The nanobody in this study covered a surface of an actinomycete YchJ family protein where helices, strands and loops came together. Aromatic side chains from the helices and strands formed a hydrophobic patch, bordered by polar strand residues and an acidic loop.

The target sequence was: MSRLSSDRCPCDSGMVFGSCCEPIIRRVKNAPTAQALMRSRYSAFCVGDCEYLLYSWAPETAPDDLELDEDLRWERLEILDTSQGGLWDQFGTVSFVAHYCFVDNSQARGLQREISNFRRYEGRWVYVDGVVS

The nanobody, numbered sequentially along its chain rather than by an antibody scheme, started as: QVQLQESGGGLVQAGGSLRLSCAASGSDVSYNPVTWYRQAPGKQREWVATMFPSGVTLYASSVEGRFTLSRDNAKNTVYLQMNSLKPEDTAVYYCNLLAHMILYWGQGTQVTVSS

Predicted complex (target, then binder):
């Protein structure tokens, strides 16, 4: 689970972790856009930060118990599209593909495709829900 | 919300067969991997088999050749056919489904194989 600030950010932005998702995950700053929140949540899935995942979840939809798949490694994030979710918006969507493989069998690969809905909660972006396809 | 319900467990003699069902609601088994795990008393939870959305199946070496996954998309259900059962297959069997990048678990179904 450890990732150094100088490592490549898991979200595939091309930035290092410390200059991309890490400050958001550590709650030093809020994500400025829905896309930035999505990237921070993806990075949190990669490092297994369940507390940040719950923090960035809308209260009405957050799971009571959050469990990540220990046998799964998230390998790549592709942002396909966004709608709204900007600095002055109250709502936004992010469409993405997240690629995974099993830790014990790199030939066992798959993807999760989702169109995720985001909203403001107490001034910060949070994940609400999404449609998986 | 995603919910899973296992069924089909029970008591069976060694060499016998059982078919477990994992029925899902709130998410579609055709788009999400479904995995069976088992846990015997005092032991760690053990991966058994995974059904991928593509239809590809993977099995733990301890069950390969004896257990078979199948899927009925109309019933939103994944099945685990367990043949040639052994006493060491005795466990609570759980299914999970990966959606929204997190795991959703059922409550489990007991399988007991007598010698």
């Amino acid at each position: 689970m450890s990732r150094l600030s100088s490592d490549r950010c898991p979200c595939d932005s091309g930035m290092v972790f410390g200059s991309c998702c890490e400050p958001i995950i550590r709650r030093v700053k809020n994500a400025p856009t829905a896309q930035a929140l999505m990237r921070s949540r993806y990075s949190a899935f990669c490092v297994g930060d369940c507390e940040y995942l719950l923090y960035s979840w809308a209260p009405e939809t957050a799971p009571d118990d959050l469990e990540l798949d220990e046998d799964l490694r998230w390998e790549r994030l592709e942002i396909l599209d966004t709608s709204q979710g900007g600095l002055w918006d109250q709502f936004g969507t992010v469409s993405f593909v997240a690629h995974y493989c099993f830790v014990d069998n790199s030939q066992a690969r798959g993807l999760q495709r989702e169109i995720s809905n985001f909203r403001r909660y107490e001034g910060r972006w949070v994940y609400v829900d999404g449609v998986v396809s | 919300q995603v919910q899973l319900q296992e069924s089909g467990g029970g008591l069976v003699q060694a060499g016998g067969s059982l078919r477990l069902s994992c029925a899902a609601s709130g998410s579609d088994v055709s788009y999400n991997p479904v995995t069976w795990y088992r846990q015997a008393p005092g032991k760690q939870r053990e991966w058994v088999a995974t059904m991928f959305p593509s239809g590809v199946t993977l099995y733990a070496s301890s069950v390969e050749g004896r257990f078979t996954l199948s899927r009925d998309n109309a019933k939103n259900t994944v099945y685990l056919q367990m043949n040639s059962l052994k006493p060491e297959d005795t466990a609570v069997y759980y299914c999970n489904l990966l959606a929204h990048m997190i795991l959703y678990w059922g409550q489990g179904t007991q399988v007991t194989v007598s010698s």

Every structure and outcome described here was computed, and none came from a laboratory measurement.

In the starting model, CDR3 supplied most of the contacts, with its M101 lying against the target's Y42, F45, W74, F96 and A98. CDR2 covered the target's Y100, F102 and A108, while the framework's Y37, R45 and W105 made polar contacts with the acidic loop. This design was the first baseline, and a variant replaced the baseline only by improving on it.

The first trial, N32Q/L98I, was a probable impairment. The binder's N32, in CDR1, had hydrogen-bonded to the target's Q112. Its L98, in CDR3, had rested on the target's L72, W74 and Q112, with a backbone hydrogen bond to the last. The variant could not be placed with confidence. A longer amide or a branch nearer the backbone may have spoiled the fit, even though both changes kept the chemical class.

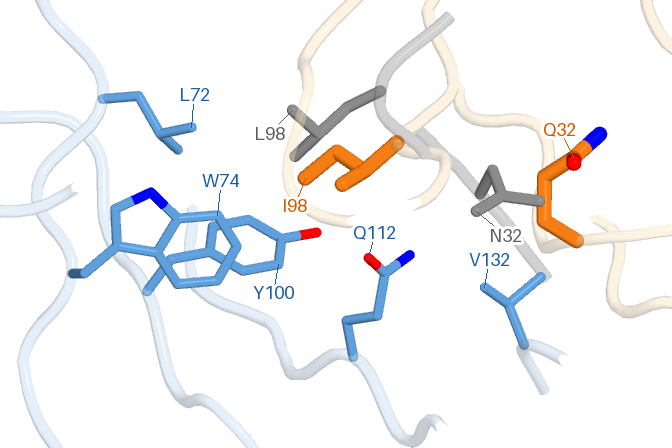
Changes L98I and N32Q near the target's L72, W74 and Q112, with old side chains gray, new ones orange and target residues blue. In every panel, a dashed line is a polar contact in that particular model; the text goes by what most predictions agree on, which may be fewer bonds.

In silico, Y31S/L98Y lowered affinity by a large margin, and no reliable pose emerged. Serine removed the CDR1 ring that had lain against the target's S133, while tyrosine put a bulky ring where leucine had met the target's L72 and W74. Crowding was plausible, but the two effects could not be separated.

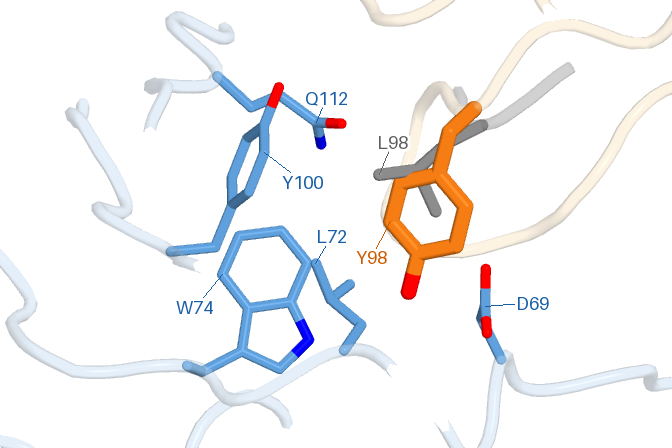
L98Y beside the target's L72, W74, Y100 and Q112.

Following P53I, the modelled complex showed impaired binding. The CDR2 proline had only grazed the target's Y100, and isoleucine found no stable contact. The binder's N32 also lost its hydrogen bond to the target's Q112. Since proline restricts the backbone, its value may have lain in shaping the loop.

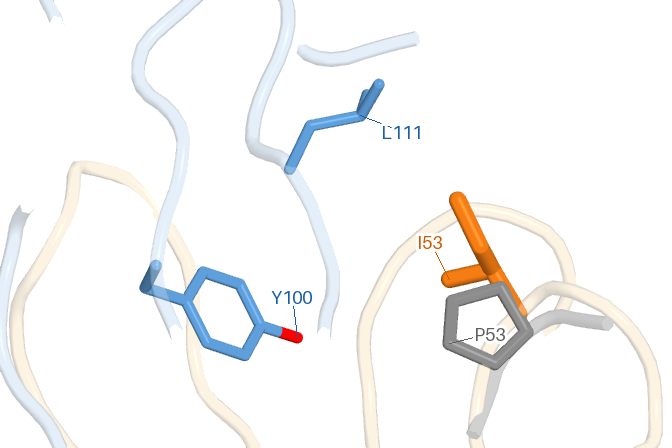
P53I with the target's Y100 and L111.

Introducing L98Q/M101W gave much looser predicted binding. Glutamine brought a polar amide to leucine's hydrophobic site, and tryptophan put a rigid double ring where the flexible M101 had fitted among the target's aromatics. Either could have been disruptive, though the pose was too uncertain to show how.

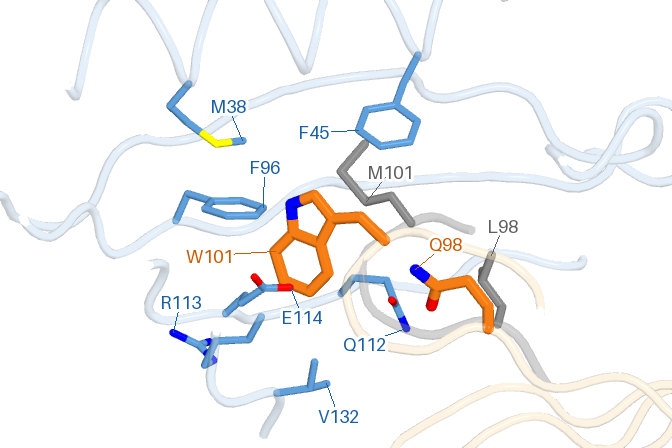
M101W and L98Q, laid onto the earlier design's pose, near the target's M38, F45, F96 and Q112.

With H100F/L103I, the binder was predicted to hold the target far less firmly, again without a dependable pose. In CDR3, H100 had hydrogen-bonded to the target's E114 and Y127, which a phenylalanine side chain cannot do. The binder's L103 had packed against the target's L68 and D69 and paired its backbone with E67, an arrangement that a β-branched residue might have disturbed.

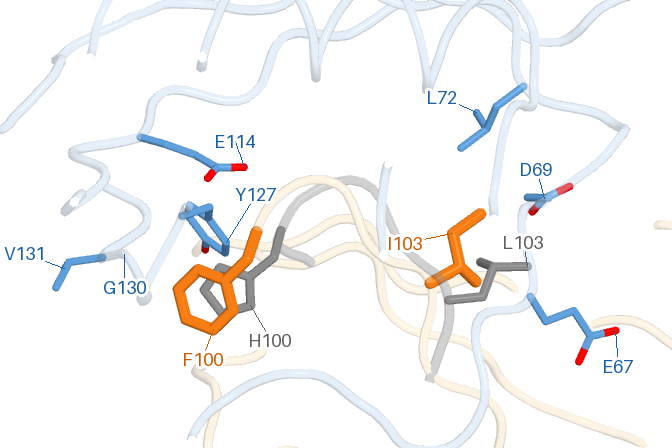
H100F and L103I with the target's E67, D69, E114 and Y127.

F52M was a probable improvement, and a large one. This CDR2 methionine touched the same target residues as the phenylalanine had, Y100, F102 and A108, and the binder's P33 now also packed against that tyrosine. A slimmer, flexible chain may have let both loops settle closer to the aromatic surface. The variant became the baseline.

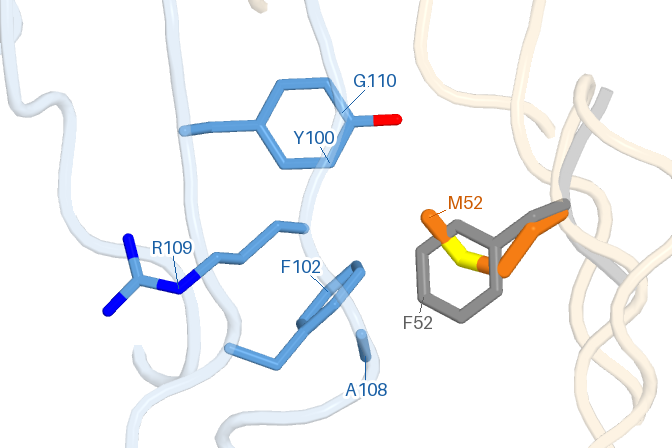
F52M against the target's Y100, F102 and A108.

By computation, L98S/A99V sharply lowered affinity and left the binder's placement unresolved. Serine gave up the hydrocarbon that had covered the target's L72 and W74, while valine added bulk at a CDR3 position that had only brushed the target's Q112. Lost hydrophobic packing was a reasonable explanation, though valine may have contributed.

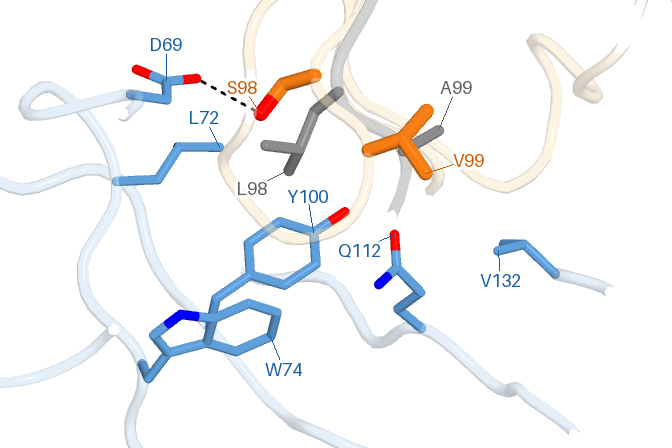
L98S and A99V near the target's L72, W74, Q112 and V132.

After P53M/I102E, the complex showed severely impaired binding in the prediction, with no trustworthy pose. The binder's I102, in CDR3, had nestled against the target's F45, W57, P63 and L66. Burying a carboxylate among such nonpolar groups is usually costly, and the variant also lacked the CDR2 proline whose replacement had already proved unfavorable.

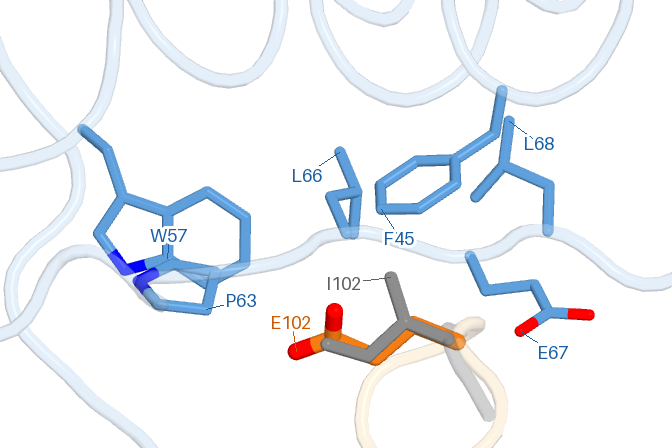
I102E among the target's F45, W57, P63 and L66.

Bringing in D28I/M52L led to looser computed binding. The CDR1 aspartate had made no lasting contact, and isoleucine merely skimmed the target's V132. Leucine at binder position 52 kept the target's F102 but lost Y100 and A108. This suggested that methionine's unbranched reach mattered beyond its hydrophobicity, although the leucine was not tested alone.

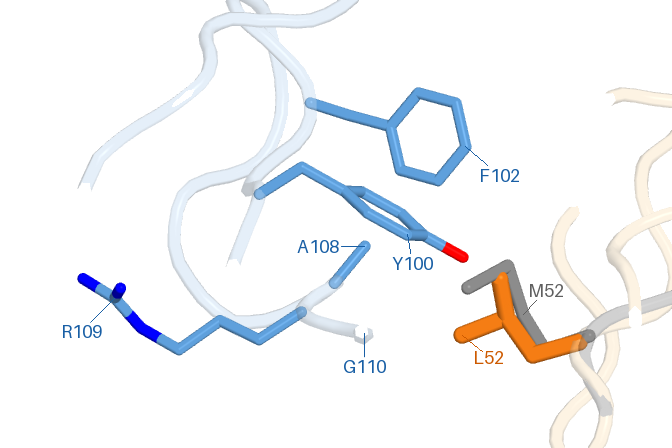
M52L with the target's Y100, F102 and A108.

With H100V, the modelled binder held the target much less firmly. Valine packed against the target's E114, Y127, G130 and V131, but histidine's hydrogen bonds were gone. The backbone of the binder's M101 also switched its hydrogen bond from the target's Q112 to E114, and the binder's M52 left the target's A108. This polar site apparently needed more than packing, and the disturbance spread beyond it.

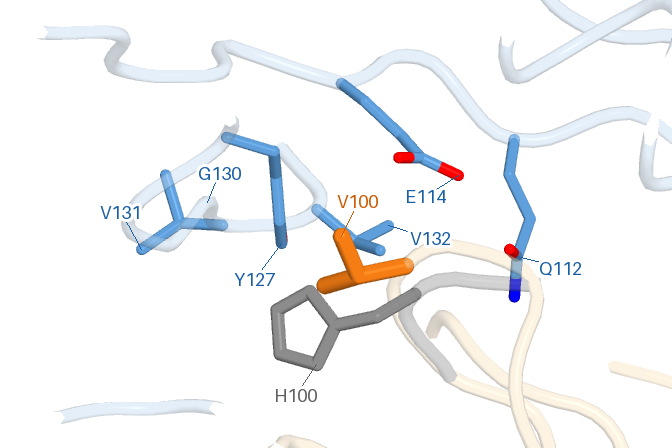
H100V beside the target's Q112, E114, Y127 and G130.

H100Y/M101F amounted to a probable impairment of large size. The new tyrosine hydrogen-bonded to the backbone of the target's G130, but lost histidine's bonds to Q112, E114 and Y127. Phenylalanine reached the same hydrophobic residues as methionine, yet lacked its backbone bond to the target's Q112. The larger rings may have kept CDR3 from seating properly along the strand.

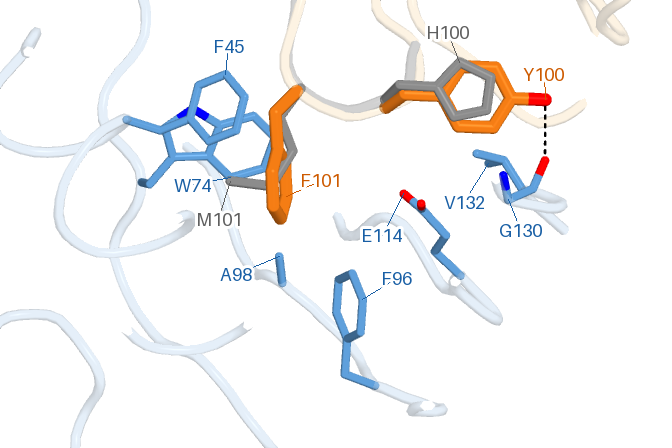
M101F and H100Y with the target's F45, W74, F96, E114 and G130.

In silico, S54E/T57K raised affinity, and the variant became the baseline. Neither CDR2 position made steady contact with the target before or after. Elsewhere, the framework's Y37 gained a hydrogen bond to the target's N105 and its W47 packed against the target's N105 and S106, while the binder's L103 lost packing on the target's E67 and L68. The contacts did not explain how the new charges brought this about.

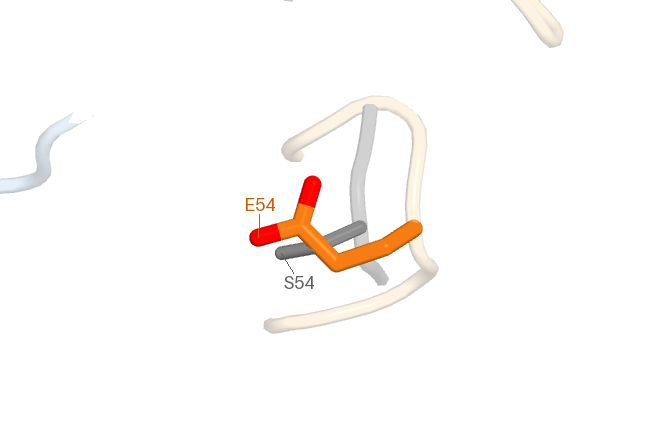
S54E, with no target residue close enough to be drawn.

Following N32S/V56E, the complex showed improved predicted binding, and both changes were carried forward. Serine kept the hydrogen bond to the target's Q112, while position 56, in CDR2, stayed clear of the target. The binder's Y31 gained a backbone bond to Q112 and packing on the target's V132. The binder's H100 exchanged its bonds to the target's Q112 and E114 for one to the backbone of G130. The shorter serine may have let CDR1 approach more closely, but neither change was isolated.

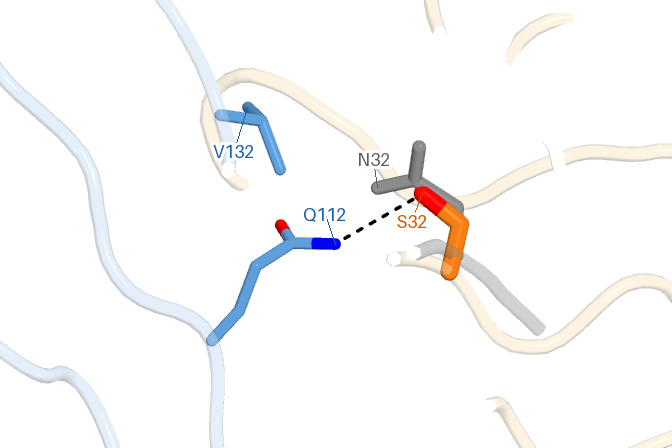
N32S with the target's Q112 and V132.

Adding P33L/A99P produced far looser binding in the model. In CDR1, leucine kept proline's contacts with the target's Y100 and F102 and reached L72 as well, while the new CDR3 proline, like alanine, scarcely met Q112 and V132. However, the binder's Y31 lost its backbone bond to the target's Q112, and the framework drew away from the target's N105. Removing one proline and adding another may have reshaped the loops at a cost that extra packing could not repay.

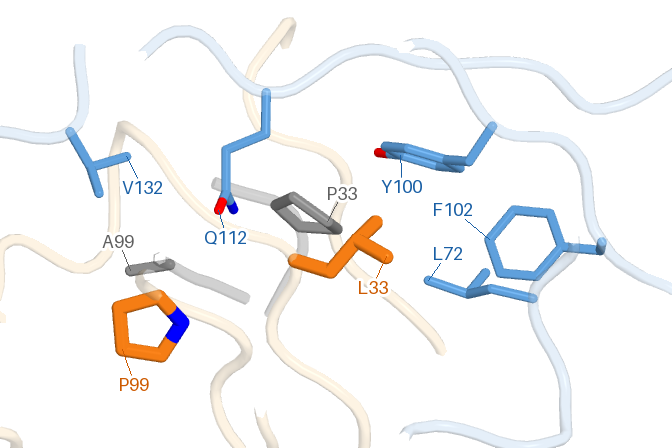
P33L and A99P near the target's L72, Y100, F102 and Q112.

With Y31L/P33W, the binder was expected to hold the target much less firmly. Tryptophan lay against the target's Y100, R109 and G110 and hydrogen-bonded to the backbone of L111, but the whole pose shifted. Leucine retained only a glancing contact with the target's V132, the binder's S32 lost its bond to the target's Q112, and its M52 left the target's Y100. The large indole had probably displaced the binder in making room for itself.

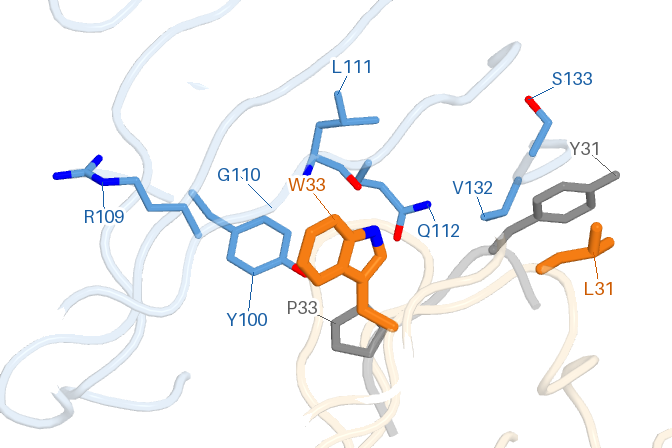
P33W and Y31L with the target's Y100, R109, L111 and V132.

Y31K was a probable wash, so the baseline stood. Lysine gave up packing on the target's V132 but kept the contact with S133 and the backbone hydrogen bond to Q112. The aromatic ring therefore seemed dispensable here, provided these contacts survived.

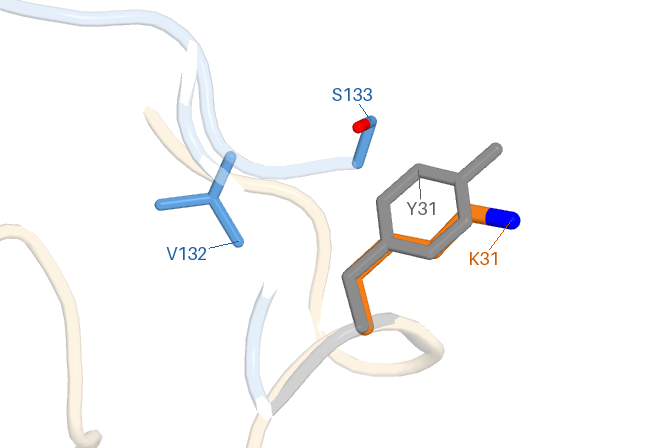
Y31K beside the target's V132 and S133.

The best design overall combined N32S/F52M/S54E/V56E/T57K. Its interface was predicted with confidence, and its computed binding was far better than at the start.

Its sequence was: QVQLQESGGGLVQAGGSLRLSCAASGSDVSYSPVTWYRQAPGKQREWVATMMPEGEKLYASSVEGRFTLSRDNAKNTVYLQMNSLKPEDTAVYYCNLLAHMILYWGQGTQVTVSS

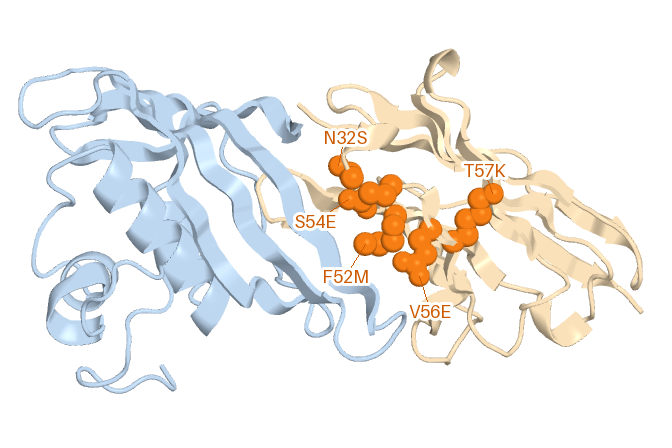
The final complex, with the target pale blue, the binder pale orange and side chains that differ from the start shown as orange spheres.

The predictions favored a binder whose CDR3 brought aliphatic side chains to the hydrophobic patch: L98 against the target's L72 and W74, M101 among Y42, F45, W74 and F96, and I102 against F45 and W57. Every variant that altered these positions fared worse, though each carried two changes. The binder's H100 was best left as a compact hydrogen-bonding residue near the target's G130. Over the target's Y100, the models preferred a flexible methionine at binder position 52, with prolines kept at 33 and 53.

The target's Q112 was the central polar partner, met by the binder's small S32 and the backbones of positions 31 and 98, while the framework's Y37 and W47 covered the target's N105. Charge was tolerated at binder positions 31, 54, 56 and 57. The predictions argued against polar groups in the hydrophobic patch, larger rings in CDR3 or at position 33, and extra packing bought at the expense of hydrogen bonds to Q112.